User: The target is a bacterial addiction module toxin of the HicA family: MTYTELTRKLRALGCEFMRPSRGSHEIWHNPRVNKSAAIPHHSGDIPKGTLHVILKQLKISREQIEKA

The starting antibody Fv is: VH: QVQLQQSGPRLVRPSQTLSLTCAISGDSISNIDDRWSWIRQSPSRGLEWLGRTYYTSKWINDYAVSVKSRITVNPDTSRNQFTLQLNSVTPEDTALYYCARRDTELPSPAFDYWGQGTLVTVSS VL: QSALTQPASVSGSPGQSITISCTGTSSDVEIIDSITWYQQHPDKAPKVLLYYVSKRASGVSSRFSGSKSGNTASLTISGLQAEDQADYHCSSFMGGGRWVFGGGTKLTVL

Structure prediction before any mutation:
């Protein structure tokens, strides 16, 4: 899953870009649960372990992101 | 070009409900990237964000803590508009009321389009 | 009381530089990293000047600049002009989908 695909799905679930962070990272926010996660903005796929941490921090299930 | 046109009564009695409408042209209220807000301005408190409505897979509302018990923001997709209802008003709710859009796909987090403003007076 | 505090007024003469502060009043220090500045002329809606502390919106003069230090963001206007006389507002995204504004600063150009 690329950055573009992930962030499109996150917006569909009500998450939004909050602010820039260090390096290529961006802070994304889930207002429904008031939780945030840092998301790397690079070309290519996001590593599965990184994606797992992002979804856990945002309180988004794998079912939710797959359906988005 | 996006335009926001406000309407609604300008005088409201204490304890009544303040109701305003914001009609949208040049954009869809159900555009997944957009967030539709009500913001008011008074000399004593400046600008205050009140709440928003937006569509993802369903309609979602977020409200300021200060008005959460009294506020409702409703979309009307058939008319491409959204409303503010603020219950049990007092003179402290006297303000210039704006509707505003935020486009979450733009790099700027600012409210980019604003309605013309409606001065609502709460008085006996 | 807002989580963002601004001076009520500032003044300056044409050609001078002036600075308007916006200070966080909560322990939520990340609020300053999302600071947006608006200019508002009489009878007009606010217009964005800067966002994320220091990024200028399209078409905004380089006379407007922004910075931060600790829990305070600053808007600086160099080469002050008569048309800069307006109200200036800072705002930030507060998590949970909520926004906060400072109390506003009236700039008078003398």
């Amino acid at each position: 899953m690329t950055y573009t695909e992930l962030t499109r799905k996150l917006r569909a679930l009500g998450c939004e870009f909050m602010r820039p962070s260090r390096g290529s990272h961006e802070i994304w926010h889930n207002p429904r649960v008031n939780k945030s996660a840092a998301i790397p903005h690079h070309s290519g796929d996001i590593p599965k372990g990184t994606l797992h941490v992002i979804l856990k921090q945002l309180k988004i299930s794998r079912e939710q992101i797959e359906k988005a | 070009q996006v335009q926001l046109q406000q309407s609604g009564p300008r005088l409201v009695r204490p304890s009544q409900t303040l109701s305003l409408t914001c009609a949208i042209s040049g954009d869809s209220i159900s555009n997944i990237d957009d967030r539709w807000s009500w913001i008011r301005q008074s000399p004593s408190r400046g600008l205050e964000w009140l709440g928003r409505t937006y569509y993802t897979s369903k309609w979602i509302n977020d409200y300021a803590v200060s008005v959460k018990s009294r506020i409702t923001v409703n979309p009307d997709t058939s008319r491409n508009q959204f409303t503010l209802q603020l219950n049990s008003v007092t003179p402290e709710d006297t303000a210039l009321y704006y509707c505003a859009r935020r486009d979450t796909e733009l790099p700027s987090p600012a409210f980019d389009y604003w309605g013309q403003g409606t001065l609502v007076t709460v008085s006996s | 009381q807002s989580a963002l505090t601004q001076p009520a007024s500032v003044s300056g003469s044409p050609g001078q530089s002036i600075t308007i502060s916006c200070t966080g009043t909560s322990s939520d220090v990340e609020i300053i990293d999302s600071i947006t500045w608006y200019q508002q002329h009489p009878d007009k809606a606010p217009k964005v000047l800067l966002y994320y502390v220091s990024k200028r919106a399209s078409g905004v003069s380089s006379r407007f600049s922004g910075s931060k230090s600790g829990n305070t963001a600053s808007l600086t206007i160099s080469g002050l002009q008569a048309e800069d006389q307006a109200d200036y507002h800072c705002s930030s995204f507060m998590g949970g989908g909520r926004w906060v504004f400072g109390g506003g600063t009236k700039l008078t150009v003398l």

Where do they meet?

Reply: The site spans a target helix carrying Arg11 and Ala12, a strand from Glu16 to Pro20, and the region from His29 to Asn34, including the loop residue Arg32. Binder residues are marked HC for heavy chain or LC for light chain, and numbering is sequential along each chain. All structures here are computed, and every effect comes from comparing predicted interfaces, with nothing measured.

User: What does HC Arg52Asn do?

Reply: HC Arg52, in CDR-H2, forms a salt bridge with target Glu16. The mutation is predicted to destabilize the complex greatly, so the starting design remains the template, the best design so far. The mutant has no reliable placement, probably because a short, neutral amide cannot replace the charge pair.

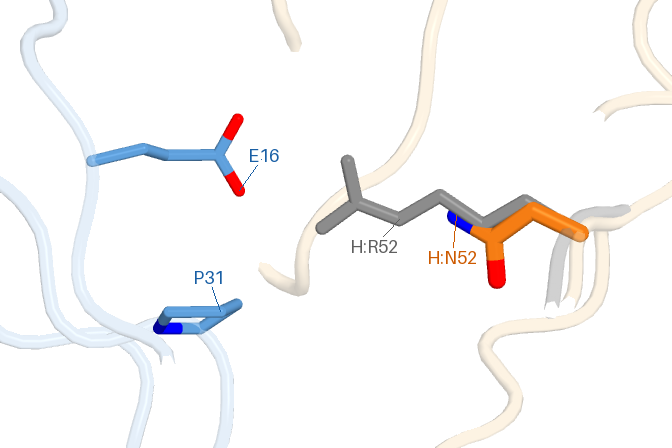
HC Arg52Asn is overlaid on the template's pose near target Glu16 and Pro31, with the old side chain gray, the new one orange and target residues blue. Only one of the repeated predictions is pictured each time, with dashes for its possible hydrogen bonds; the text goes by what most predictions agree on, which may be fewer bonds.

User: And LC Phe93Asn?

Reply: LC Phe93, in CDR-L3, rests against target Met18 and His29. The calculation is essentially indifferent to the swap, and the template stays. The binder adopts another pose, where the asparagine lies against target Arg32 and makes a backbone hydrogen bond to it. These contacts may offset the lost aromatic packing.

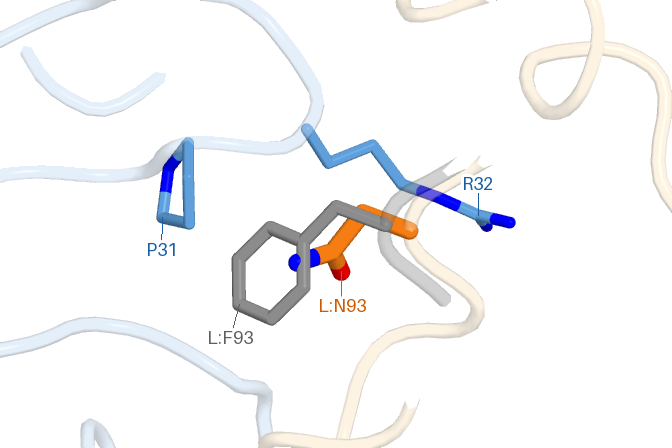
LC Phe93Asn appears near target Pro31 and Arg32, with the old binder laid onto the new pose.

User: How about HC Arg35Phe?

Reply: HC Arg35, in CDR-H1, only grazes target Arg11, Gly14, Cys15 and Glu16. Phenylalanine is strongly disfavored by the calculation, and no dependable pose emerges. Such light contacts hardly explain so large an effect, though losing a positive charge near target Glu16 may matter.

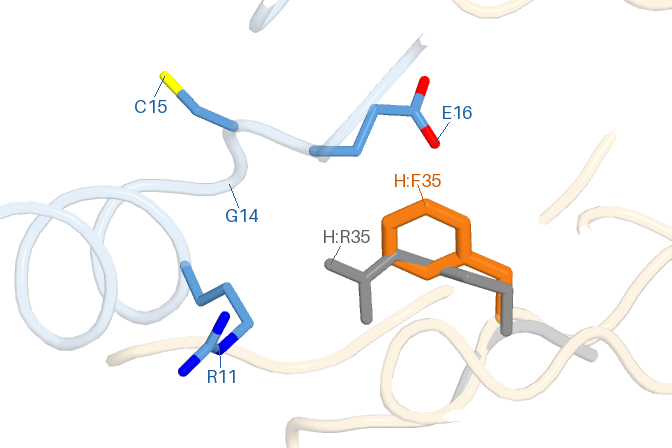
HC Arg35Phe is shown with target Arg11, Gly14, Cys15 and Glu16.

User: What happens with HC Ile60Thr?

Reply: This CDR-H2 isoleucine leans on target Arg32. Threonine is predicted to destabilize the complex, and the binder's position becomes uncertain. A smaller, more polar side chain probably covers less of the arginine's hydrocarbon stem.

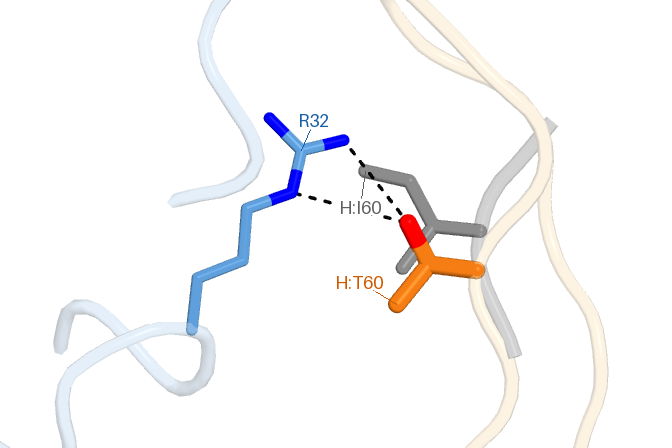
HC Ile60Thr is shown beside target Arg32.

User: And HC Ile60Val?

Reply: This alters the same contact with target Arg32, keeping the side chain nonpolar but removing one carbon. The calculation disfavors it, again without a trustworthy pose. Since valine and threonine both fall short, reach seems a likelier explanation than polarity alone.

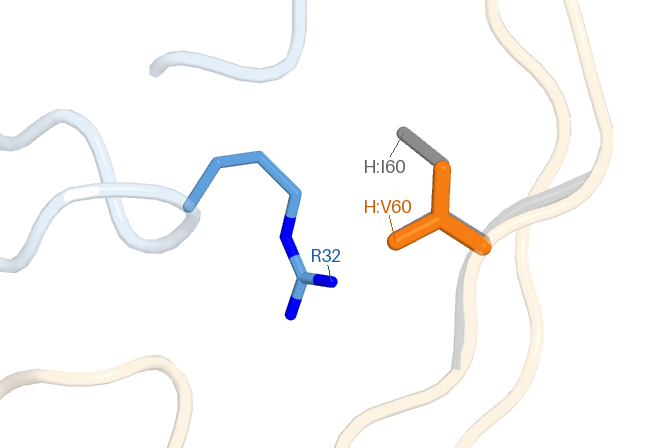
HC Ile60Val is drawn with target Arg32.

User: What about LC Glu30Asp?

Reply: LC Glu30, in CDR-L1, lies along target Arg19 and forms a salt bridge with it. The mutation is predicted to stabilize the complex, and this mutant becomes the template. Aspartate keeps the bridge and now packs against target Met18, while HC Thr104 gains hydrogen bonds to target Arg11. The shorter acid may let the binder settle more snugly across the site without giving up its charge pair.

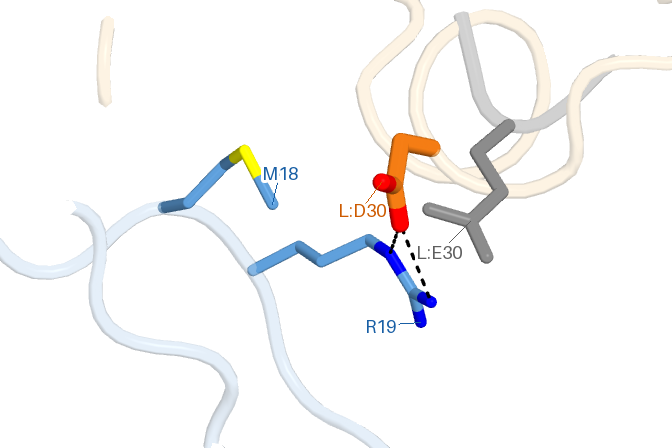
LC Glu30Asp is shown with target Met18 and Arg19.

User: How does HC Arg35Met fare?

Reply: In this template, HC Arg35 forms a salt bridge with target Glu16. Methionine is heavily disfavored, and the prediction cannot place the binder reliably. Neither a flexible nonpolar chain nor the earlier aromatic ring substitutes for arginine, which suggests that the charge is what counts.

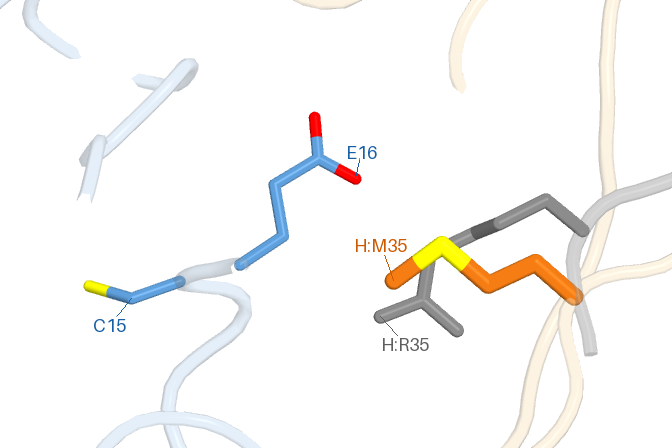
HC Arg35Met appears beside target Cys15 and Glu16.

User: What does LC Gly95Asn do?

Reply: LC Gly95, in CDR-L3, just brushes target His29 and Asn34. The calculation disfavors asparagine here. The new side chain packs against target His29, HC Arg102 gains a hydrogen bond to the target Phe17 backbone, and LC Asp30 and LC Tyr52 add packing on target Arg19 and Met18, respectively. However, LC Phe93 leaves target His29, and HC Thr104 loses its hydrogen bonds to target Arg11. Making room for a side chain apparently costs more than it returns.

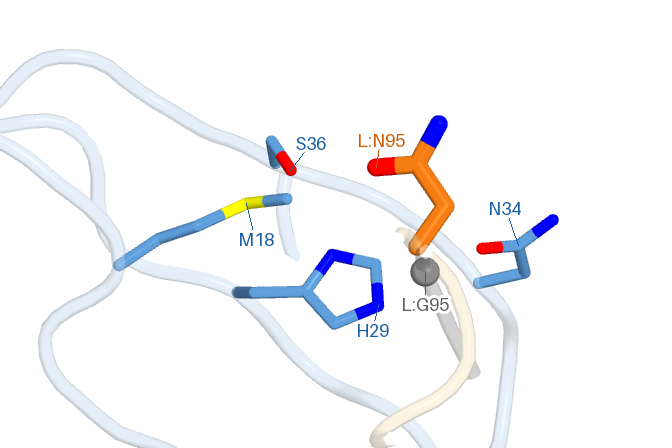
LC Gly95Asn is shown with target Met18, His29, Asn34 and Ser36.

User: And HC Ile60Tyr?

Reply: HC Ile60 makes only glancing contact with target Arg32 in the current template. Tyrosine is favored by the calculation and is carried forward alongside LC Asp30. It packs against target Arg32, plausibly because a broad ring reaches farther and suits arginine's flat charged group. That seems to outweigh a new close approach between the like charges of HC Arg52 and target Arg32.

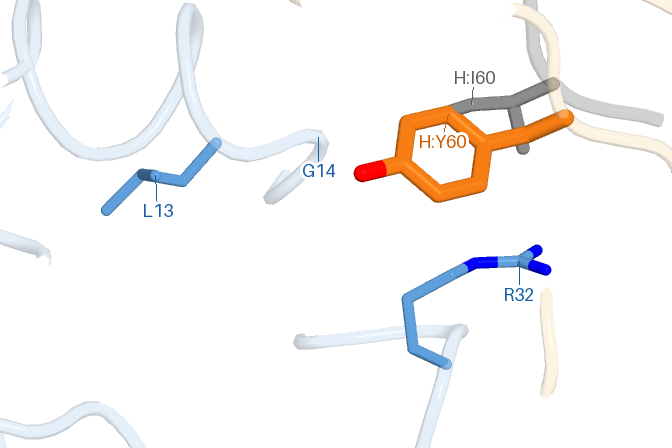
HC Ile60Tyr is drawn with target Leu13, Gly14 and Arg32.

User: What about HC Arg102Leu?

Reply: HC Arg102, in CDR-H3, forms another salt bridge to target Glu16. A large destabilization is predicted. Leucine finds no lasting contact, and although HC Pro109 now meets target Phe17, LC Tyr52 loses its packing on target Arg19 and its hydrogen bond to the target Met18 backbone. The bridge may therefore also help align the binder along this strand.

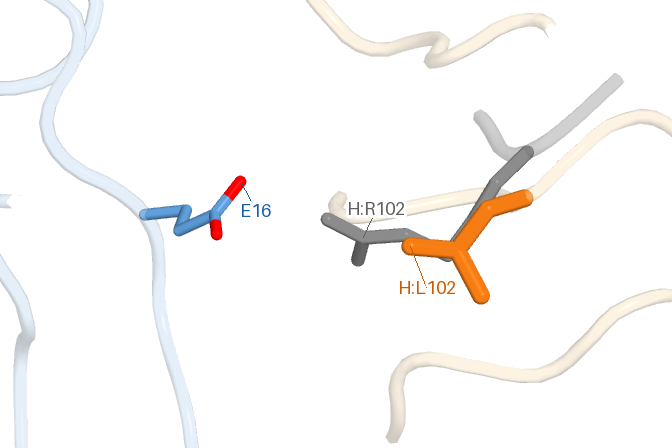
HC Arg102Leu is shown beside target Glu16.

User: What happens with HC Asn61Arg?

Reply: HC Asn61, in CDR-H2, makes a backbone hydrogen bond to target Arg32. The mutation is predicted to destabilize the complex. The new arginine has no steady partner, and HC Thr104 loses a hydrogen bond to target Arg11. Extra positive charge may be unwelcome near target Arg32.

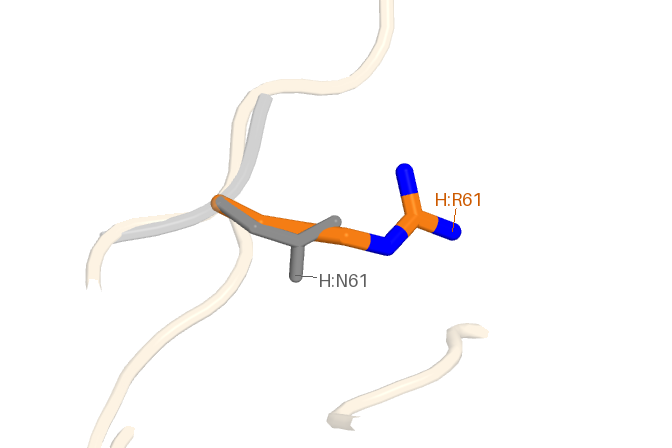
HC Asn61Arg is shown with the old binder laid onto the new pose and no target residue close enough to draw.

User: And HC Arg52Gly?

Reply: HC Arg52 now sits close to target Arg32 while still bridging to target Glu16. The calculation strongly disfavors glycine and yields no convincing pose. As with asparagine, the missing salt bridge is the likely cause, and any relief from repulsion appears too small to compensate.

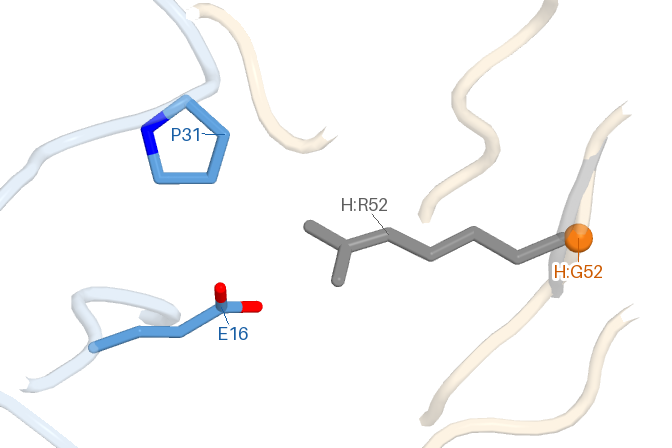
HC Arg52Gly is overlaid on the template's pose near target Glu16 and Pro31.

User: How about LC Asp33Thr?

Reply: LC Asp33, in CDR-L1, packs against target Arg19 and pairs with its charge. This mutant is disfavored. The binder takes a different pose, with the threonine against target Val33, suggesting that the acid helps hold this loop at target Arg19.

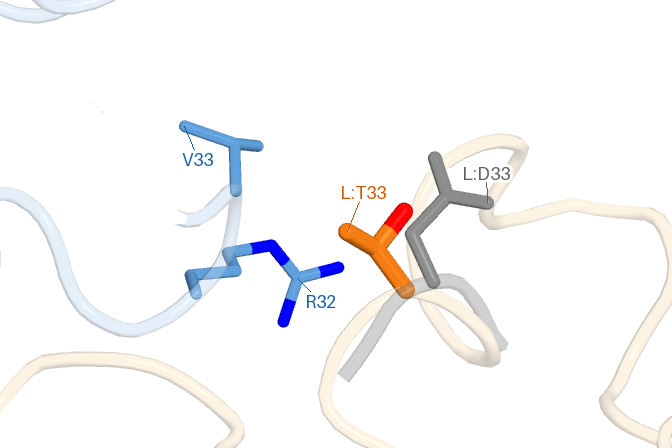
LC Asp33Thr appears near target Arg32 and Val33, with the old binder laid onto the new pose.

User: What does HC Arg102Ala do?

Reply: It trims the CDR-H3 arginine that bridges to target Glu16 down to a methyl group. This is predicted to destabilize the complex severely. Alanine makes no persistent contact, the pose shifts, HC Thr104 loses its hydrogen bonds to target Arg11, and HC Arg52 moves away from target Arg32. With leucine also faring badly, lost charge is the simplest reading.

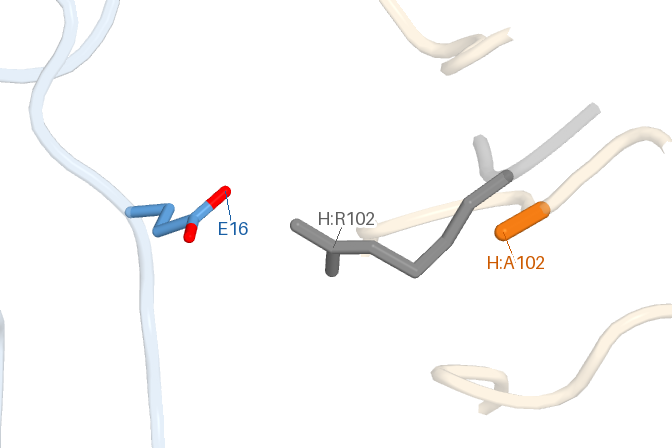
HC Arg102Ala is drawn with target Glu16.

User: How does LC Ser34Glu fare?

Reply: LC Ser34, in CDR-L1, lightly touches target Met18 and Arg19. Glutamate is sharply disfavored by the calculation, and the binding geometry is left unresolved. An acid near target Arg19 sounds attractive, but it may be too bulky here or repel LC Asp30 and LC Asp33.

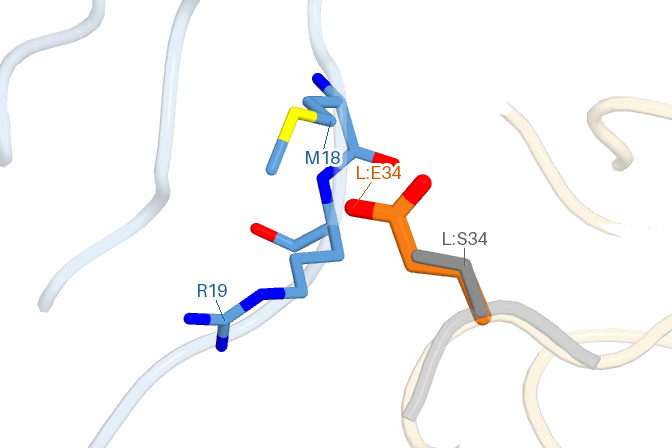
LC Ser34Glu is overlaid on the template's pose near target Met18 and Arg19.

User: And HC Thr56Val?

Reply: HC Thr56, in CDR-H2, sits against target Ala12 and hydrogen bonds to its backbone. Valine is predicted to stabilize the complex greatly, making this mutant the template. The valine packs against target Gly14, and HC Thr104 gains packing on target Glu16. Swapping a hydroxyl for a methyl sacrifices the hydrogen bond, but a nonpolar group may fit better against the backbone that glycine leaves exposed. The contacts only partly explain the size of the gain.

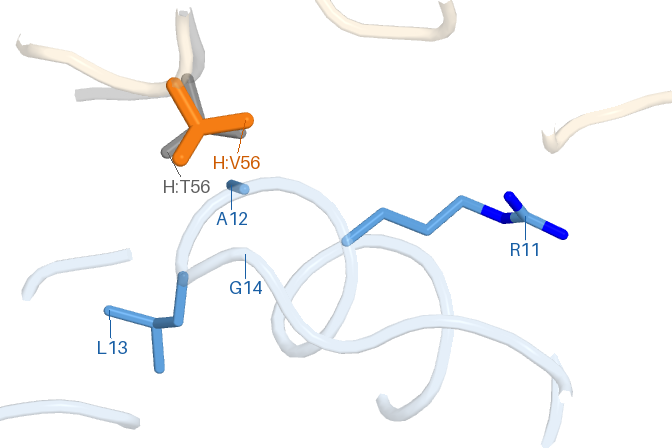
HC Thr56Val is shown with target Arg11, Ala12, Leu13 and Gly14.

User: Which design comes out best overall?

Reply: The one combining HC Thr56Val/Ile60Tyr with LC Glu30Asp. The calculation strongly favors it over the start, and its interface is predicted with confidence.

Its sequence is: VH: QVQLQQSGPRLVRPSQTLSLTCAISGDSISNIDDRWSWIRQSPSRGLEWLGRTYYVSKWYNDYAVSVKSRITVNPDTSRNQFTLQLNSVTPEDTALYYCARRDTELPSPAFDYWGQGTLVTVSS VL: QSALTQPASVSGSPGQSITISCTGTSSDVDIIDSITWYQQHPDKAPKVLLYYVSKRASGVSSRFSGSKSGNTASLTISGLQAEDQADYHCSSFMGGGRWVFGGGTKLTVL

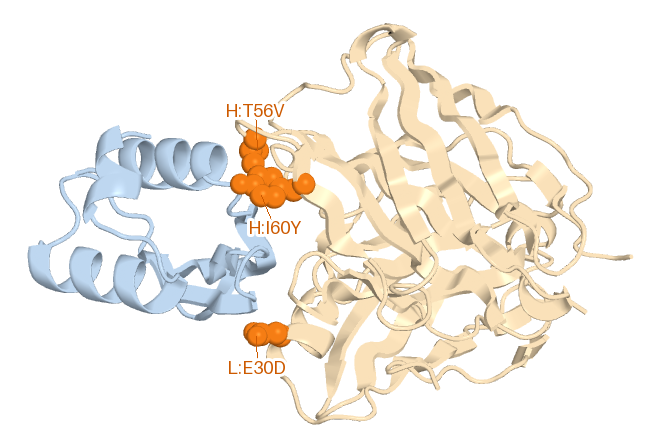
The whole final complex is shown with the target pale blue, the binder pale orange and the side chains that differ from the start as orange spheres.

User: What does this target want from a binder?

Reply: Above all, the predictions favor positive charge around target Glu16, supplied by HC Arg35, HC Arg52 and HC Arg102. Every replacement tried at those positions is strongly disfavored. They also favor acids facing the target's arginines: the short LC Asp30 and LC Asp33 pair with target Arg19, and the framework residue HC Asp62, never varied, pairs with target Arg32.

Around these charges, they favor an aromatic ring at HC position 60 against target Arg32 and a small nonpolar side chain at HC position 56 against target Gly14. The modelled interface also uses LC Tyr52 along target Phe17 to Pro20, and hydrogen bonds from HC Thr104 to target Arg11, HC Tyr54 to target Arg32, and LC Gly96 to target His29 and Asn34, though no mutation tests these. LC Phe93 covers target Met18 and His29, but asparagine does about as well in another pose.

The predictions argue against shrinking HC position 60, neutralizing LC Asp33, or placing arginine at HC position 61, glutamate at LC position 34 or asparagine at LC position 95.